Interviewer: The site on the group 2 truncated hemoglobin GlbO mixes oily side chains with charged ones. How does a 63-residue minibinder cover the first kind while satisfying the second?

The target is: MSQMSVEELYEHLGEDQLQRLIAAFYSRVKSDDILRPMYPADDFSGAEYRLKEFLVYRLGGPQRYLEERGHPALRMRHAPFAIDQSARDRWIELMNQAMLEVDLPTEAAEILKSFFDQMATFLINRAG

The starting binder is: YFAYADKMTIDELRKNFLEALEFGKKQEPKNAKIYEEGKKKIRKAKSKREMVKIVAEVYEQVQ

The predicted pose of the binder on its target:
Amino acid sequence: MSQMSVEELYEHLGEDQLQRLIAAFYSRVKSDDILRPMYPADDFSGAEYRLKEFLVYRLGGPQRYLEERGHPALRMRHAPFAIDQSARDRWIELMNQAMLEVDLPTEAAEILKSFFDQMATFLINRAG
Amino acid sequence: YFAYADKMTIDELRKNFLEALEFGKKQEPKNAKIYEEGKKKIRKAKSKREMVKIVAEVYEQVQ
């Protein structure tokens, strides 16, 4: 039996479950000592919306992200911020906690963990 | 996503972009010239918009 691809996850999870995941993640970011300072104090909900829309797009859902923001250009968009190993590890830790909170299906959670691992590592831009 | 560099001063953004490009240079020796040329352009840039364009072009070239 073939493993489900990351581009197939949207049809299995749906819009509402992805929104719940991202909301759970951002509720943790709001009080995190490493990550909170990297996020806009006056537009936290905007950051939440953009990550949710990026994830919807990346997982095979509607392409609203591309229509509103164009190509992701993730390294350029993250270059202004100091992302070292500790920031990357905390981001993954909080996302893993969020995935457990919303009780994702096991296969989807495994695929998402791998995807997030690769993406977060790719965005490191400081030695620490 | 950390899409709020608009609150950084030009000097803060320049510093942060130079640090990101220096990290890339050290991680990817084969691309060191591309990163260093980008850093030279960032040092001379006169606006945030110009710097964003430079960094975007660097990352396109090294991918």
């Amino acid at each position: 039996m073939s493993q489900m691809s990351v581009e197939e996850l949207y049809e299995h999870l749906g819009e509402d479950q992805l929104q719940r995941l991202i909301a759970a993640f951002y509720s943790r970011v709001k009080s995190d000592d490493i990550l909170r300072p990297m996020y806009p104090a006056d537009d936290f909900s905007g950051a939440e919306y953009r990550l949710k829309e990026f994830l919807v797009y990346r997982l095979g859902g509607p392409q609203r992200y591309l229509e509103e923001r164009g190509h992701p250009a993730l390294r350029m968009r993250h270059a202004p911020f100091a992302i070292d190993q500790s920031a990357r590890d905390r981001w993954i830790e909080l996302m893993n906690q969020a995935m457990l909170e919303v009780d994702l299906p096991t296969e989807a959670a495994e695929i998402l963990k791998s995807f997030f691992d690769q993406m977060a590592t790719f965005l490191i831009n400081r030695a620490g | 996503y950390f899409a709020y560099a608009d609150k950084m001063t030009i000097d803060e953004l320049r510093k942060n972009f130079l640090e990101a490009l220096e990290f890339g240079k050290k991680q990817e020796p084969k691309n060191a010239k591309i990163y260093e040329e980008g850093k030279k352009k960032i040092r001379k840039a006169k606006s945030k918009r110009e710097m964003v364009k430079i960094v975007a072009e660097v990352y396109e070239q090294v991918q």

Designer: It needs to match both shape and polarity. All structures and binding effects here are computed, not measured.

Interviewer: If we introduce F2Y+F23A, should we expect improvement?

Designer: No, expect a steep decline, with no reliable bound structure. In the parent, the best design so far, loop residue Phe2 touches target Met38, Tyr39, His78, Phe81 and Ile83, while Phe23 in helix 1 covers target Ile124 through Ala127. The added hydroxyl, the missing ring or both could be responsible.

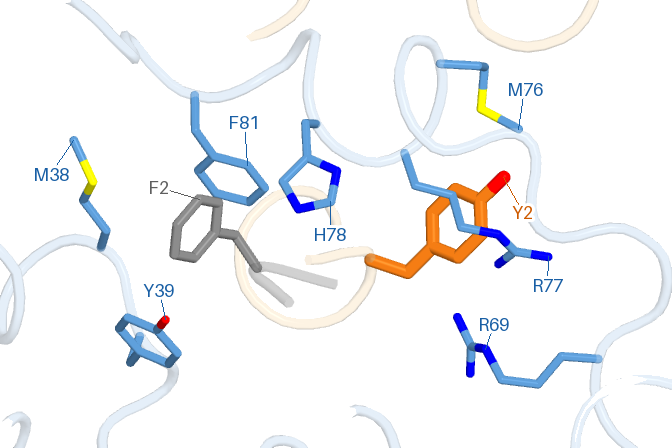
F2Y overlaid on the parent's pose near target Met38, Tyr39 and Phe81, with the old side chain gray, the new orange and target residues blue. Only one of the repeated predictions is pictured each time, with dashes for its possible hydrogen bonds; the description keeps to bonds found in a majority of the models.

Interviewer: Does F2A+E19D make the binder less effective?

Designer: Yes, predicted binding is weaker. Ala2 only grazes target Phe81, and the shorter Asp19 in helix 1 still touches target Arg126 but loses the salt bridge. Either loss could matter.

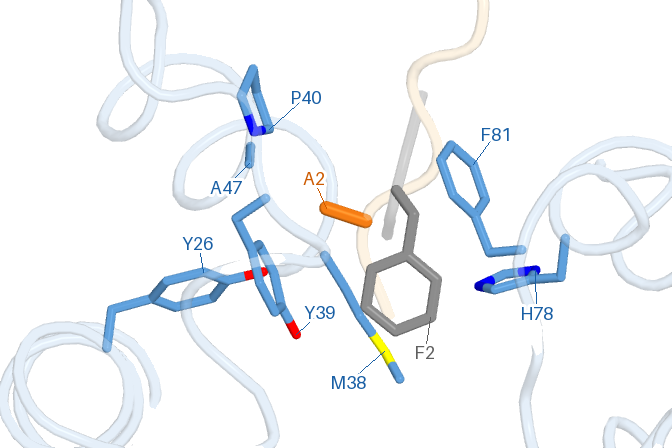
F2A with target Met38, Tyr39, His78 and Phe81.

Interviewer: Verdict on A20I+Y35W?

Designer: Strongly detrimental in the prediction, with no dependable placement. Binder Ala20 sits against target Ala79 and Asn125, while Tyr35 in helix 2 brushes target Arg75. Both substitutions add bulk, so crowding is plausible.

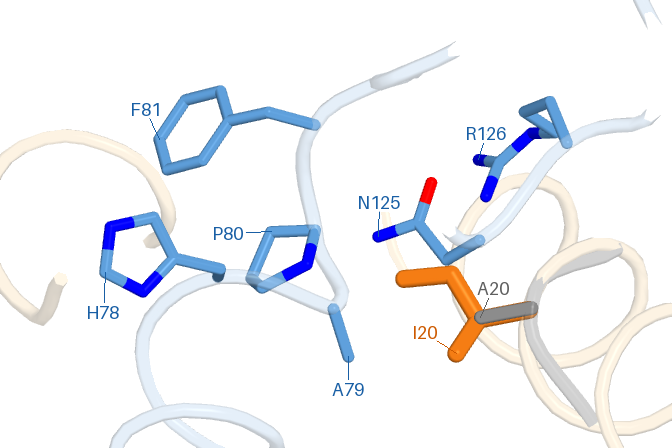
A20I overlaid on the parent's pose near target Ala79 and Asn125.

Interviewer: Is Y1E+F23I neutral for binding?

Designer: No, it is predicted to be very harmful, and the binder's position becomes uncertain. It removes two aromatic rings, one lying against target Arg50 and His78, the other along target Ile124 through Ala127. Their effects cannot be separated here.

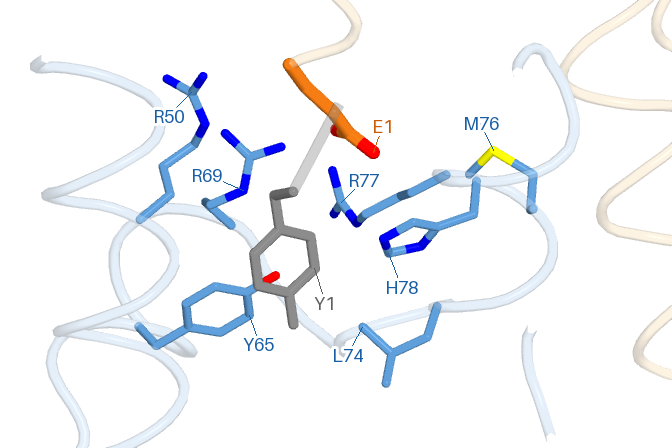
Y1E overlaid on the parent's pose near target Arg50 and His78.

Interviewer: Following Y1F+N16Q, how does the binder compare with the parent?

Designer: It is predicted to bind better and becomes the parent. Without its hydroxyl, residue 1 settles among target Leu51, Phe54, Leu74, Met119 and Leu123, an oily setting suited to phenylalanine, and its backbone hydrogen-bonds to target His78. In helix 1, Gln16 trades a hydrogen bond to the target's Pro80 backbone for another to Arg126. Either substitution may help.

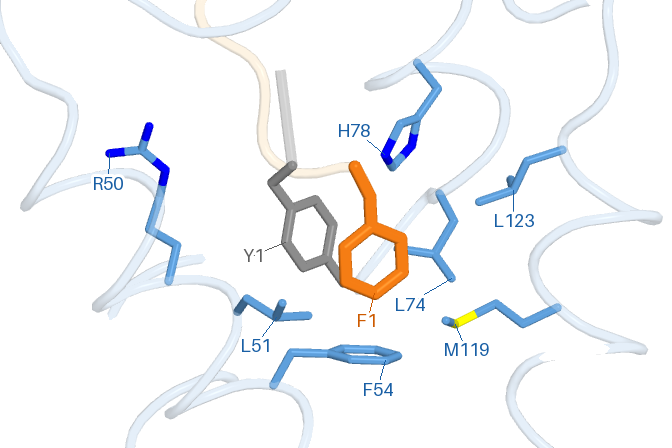
Y1F with target Leu51, Phe54, Leu74 and His78.

Interviewer: Should we expect A5L+F23P to improve binding?

Designer: No, expect a large decline and no trustworthy complex. Leucine may crowd the spot where loop residue Ala5 meets target Pro80 and Phe81. Proline removes the binder's Phe23 ring and may distort helix 1.

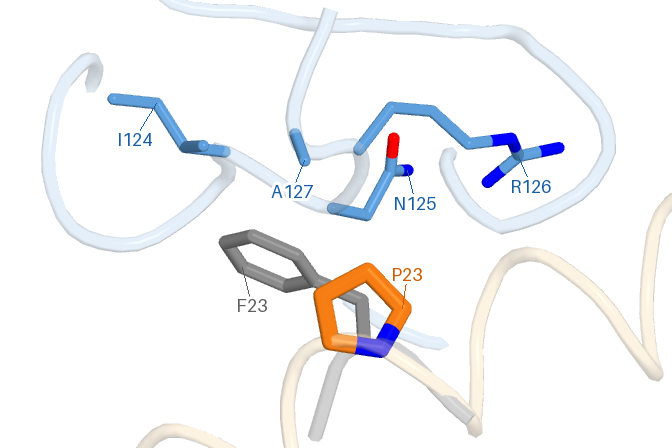
F23P overlaid on the parent's pose beside target Ile124 through Ala127.

Interviewer: Does F1A+K7H weaken binding?

Designer: No, predicted binding is about equal, so the parent stays. Ala1 makes only glancing contacts, and His7 in the loop loses the salt bridge to target Asp42. The contacts do not explain why this costs so little.

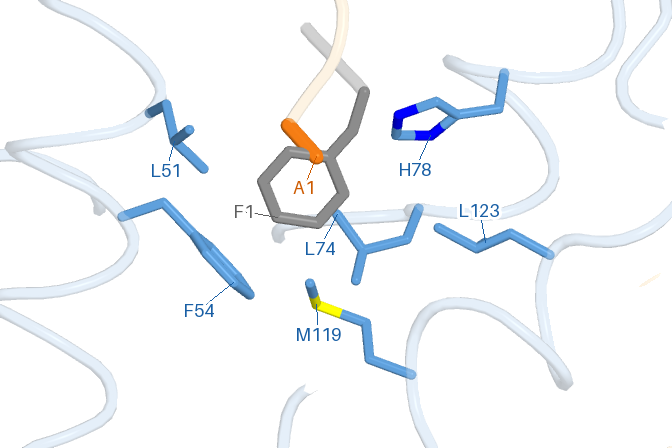
F1A with target Leu51, Phe54 and Leu74.

Interviewer: Verdict on F17I?

Designer: Severely detrimental, by prediction. Phe17 in helix 1 rests on target Ala79 and Pro80, whereas isoleucine keeps no stable contact. Aromatic faces pair well with proline rings, and the shorter, branched side chain probably cannot reach.

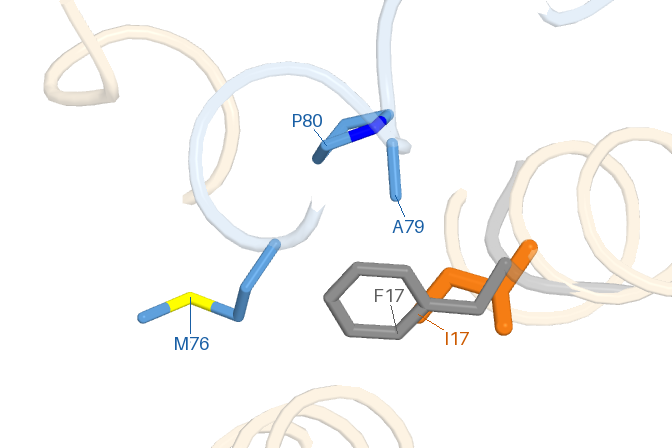
F17I with target Met76, Ala79 and Pro80.

Interviewer: Is A3M a neutral change?

Designer: No, it is predicted to be beneficial and is carried forward. Loop residue Ala3 touches only target Phe81, while methionine also reaches Met38 and Tyr39, probably filling out that hydrophobic patch. Binder Phe1 shifts too, leaving target Met119 and gaining Leu35, Ile83 and Ala87. The gain comes despite losing the salt bridge from binder Glu28 to target Arg75.

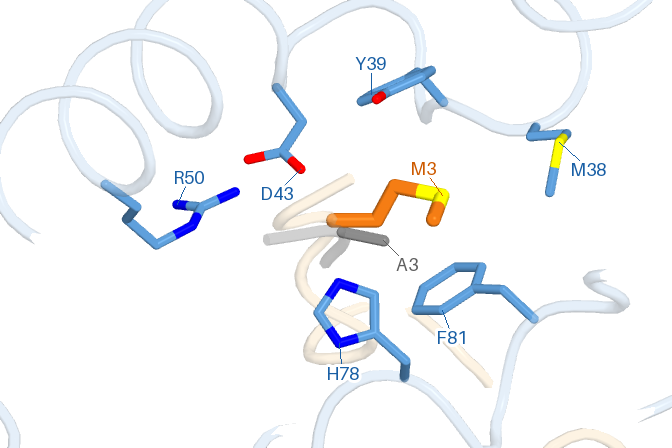
A3M with target Met38, Tyr39 and Phe81.

Interviewer: How does M8W+Y59E compare with the parent?

Designer: It is expected to bind far worse, with no credible docking. Loop residue Met8 covers target Pro80 and Phe81, and Tyr59 in helix 3 lies against target Arg75 and Met76. Tryptophan may be too bulky, or glutamate a poor replacement for the ring.

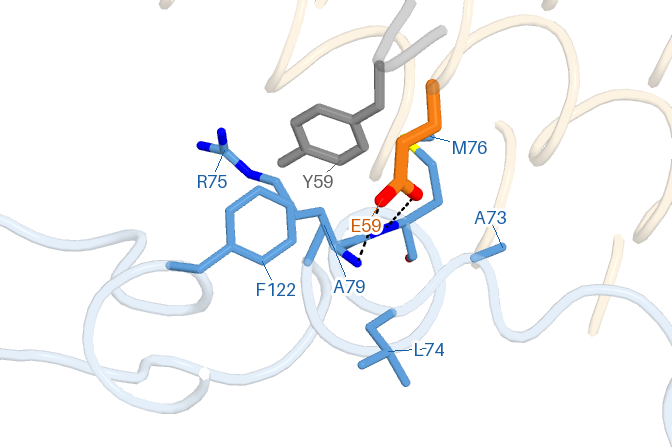
Y59E with target Arg75 and Met76.

Interviewer: If we introduce F1D+Y4F, should the binder improve?

Designer: No, expect a decline. The parent's Phe1 nestles among target Leu35, His78, Ile83, Ala87 and Trp91, its backbone hydrogen-bonding to Tyr26, Tyr39 and His78. Asp1 instead forms salt bridges with target Arg50 and Arg69, while binder residue 4 leaves those arginines for target Phe81. Binder Phe2 also loses its hold on target Arg50 and Leu51.

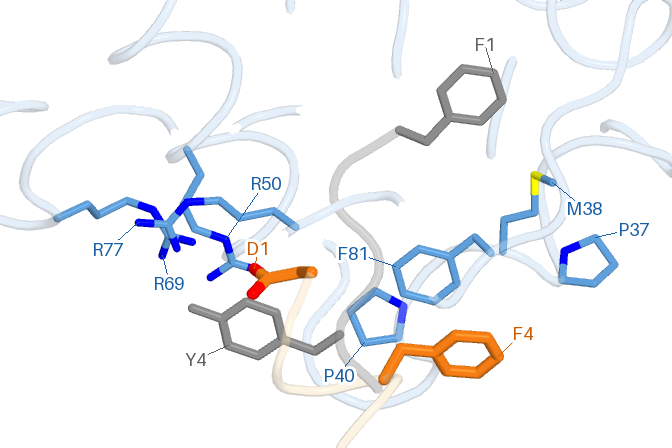
F1D+Y4F near target Arg50, Arg69 and Phe81, with the parent overlaid on the new pose.

Interviewer: Does V52F make the binder less effective?

Designer: No, it is modelled as about equally effective, and the parent stays. This helix 3 position keeps target Met76 and adds Pro80. Other binder residues already cover that proline, so the extra contact may be redundant.

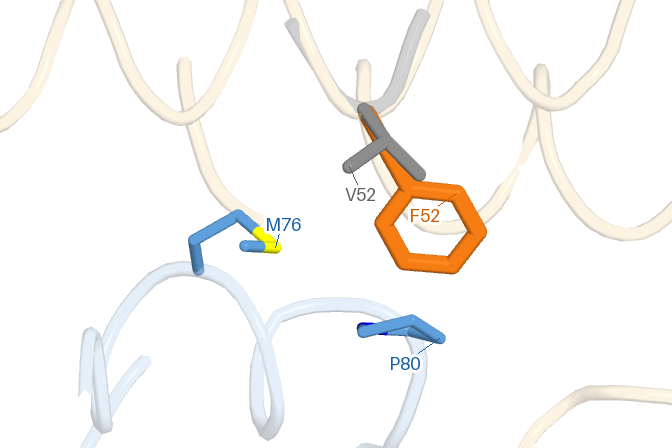
V52F with target Met76 and Pro80.

Interviewer: Verdict on F1D alone?

Designer: Detrimental in the prediction, even without Y4F. Asp1 swaps the pocket contacts for a salt bridge to target Arg69, and binder Phe2 loses target Arg50 and Phe54. Since alanine is tolerated in an earlier variant, the cost of burying a charge seems a likelier cause than the missing ring.

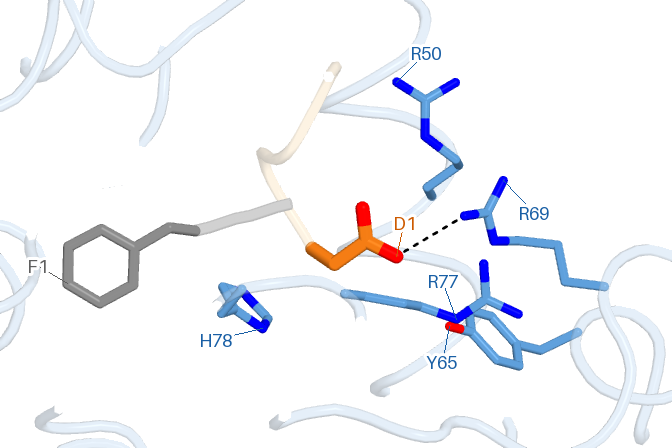
F1D near target Arg50 and Arg69, with the parent overlaid on the new pose.

Interviewer: Is Q16D+F17W neutral?

Designer: No, predicted binding falls sharply, and no convincing complex emerges. Aspartate may fail to reproduce Gln16's hydrogen bonding to target Arg126, and tryptophan may overfill the space at target Ala79 and Pro80. Neither can be singled out.

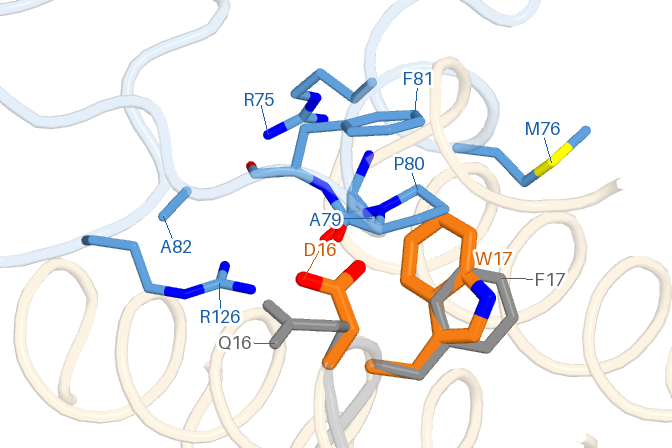
Q16D+F17W overlaid on the parent's pose near target Ala79, Pro80 and Arg126.

Interviewer: Following F23L, how does binding compare?

Designer: It is predicted to be far worse, with no settled binding position. Leucine is hydrophobic too, so target Ile124 through Ala127 probably needs the broad, flat face of phenylalanine. That fits the paired variants carrying alanine, isoleucine or proline here.

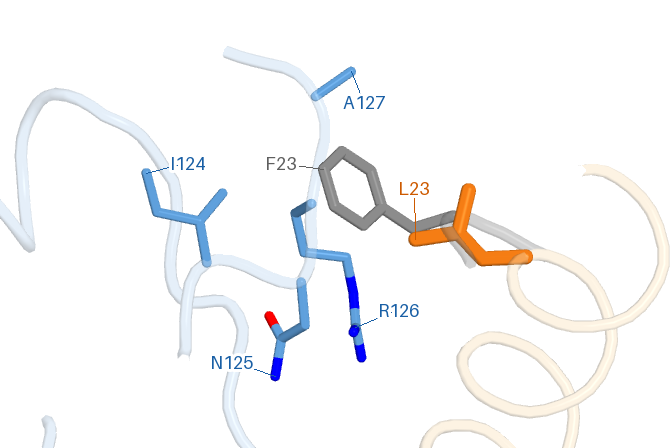
F23L overlaid on the parent's pose beside target Ile124 through Ala127.

Interviewer: Should we expect improvement from Y4S+K7Y?

Designer: Yes, improvement is expected, and both are kept. Ser4 gives up contact with target Arg50 and Arg69 but retains its backbone hydrogen bond to Asp43. Tyr7 exchanges the salt bridge with target Asp42 for contact with Pro40. Another ring against proline may help, though neither substitution is isolated.

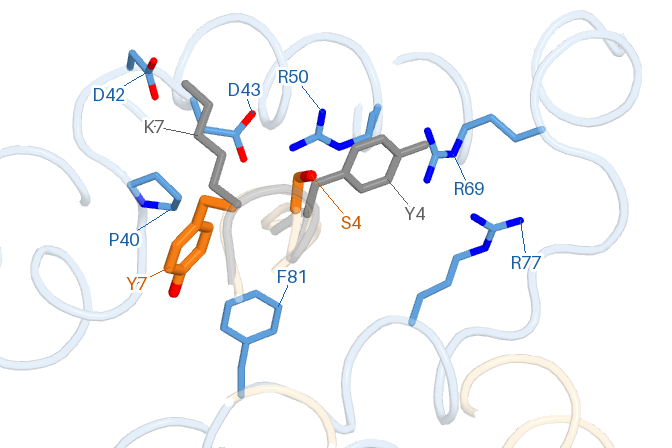
Y4S+K7Y with target Pro40, Asp42, Asp43 and Arg50.

Interviewer: Which design comes out best overall?

Designer: The one carrying Y1F+A3M+Y4S+K7Y+N16Q. It is predicted to bind far better than the start, with a confidently modelled interface.

Its sequence is: FFMSADYMTIDELRKQFLEALEFGKKQEPKNAKIYEEGKKKIRKAKSKREMVKIVAEVYEQVQ

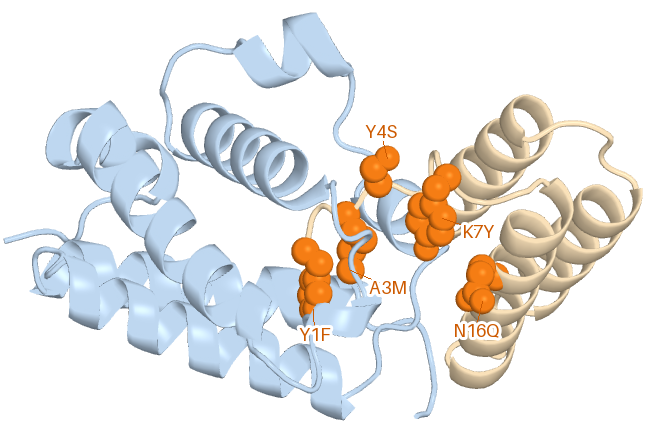
The final complex, with the target pale blue, the binder pale orange and side chains that differ from the start as orange spheres.

Interviewer: What does this target want from a binder?

Designer: The predictions favor a hydrophobic tip on the binder's opening loop: Phe1 toward target Leu35, Ile83 and Trp91, Phe2 against Leu51, Phe54 and Leu74, and Met3 across Met38, Tyr39 and Phe81. Backbone hydrogen bonds secure this loop, and a small Ser4 with an aromatic Tyr7 is favored as a pair.

In helix 1, they favor phenylalanine at 17, over target Ala79 and Pro80, and at 23, along target Ile124 through Ala127, with polar Gln16 and acidic Glu19 engaging target Arg126. Helix 3 covers target Met76 with Val52, Val55, Ala56 and Tyr59, and gains nothing evident from a ring at 52.

They disfavor a negative charge at position 1 and aliphatic replacements at 17 or 23. Added bulk at 5, 8, 17, 20 or 35 and acids at 16 or 59 also look risky, though that evidence comes only from paired substitutions.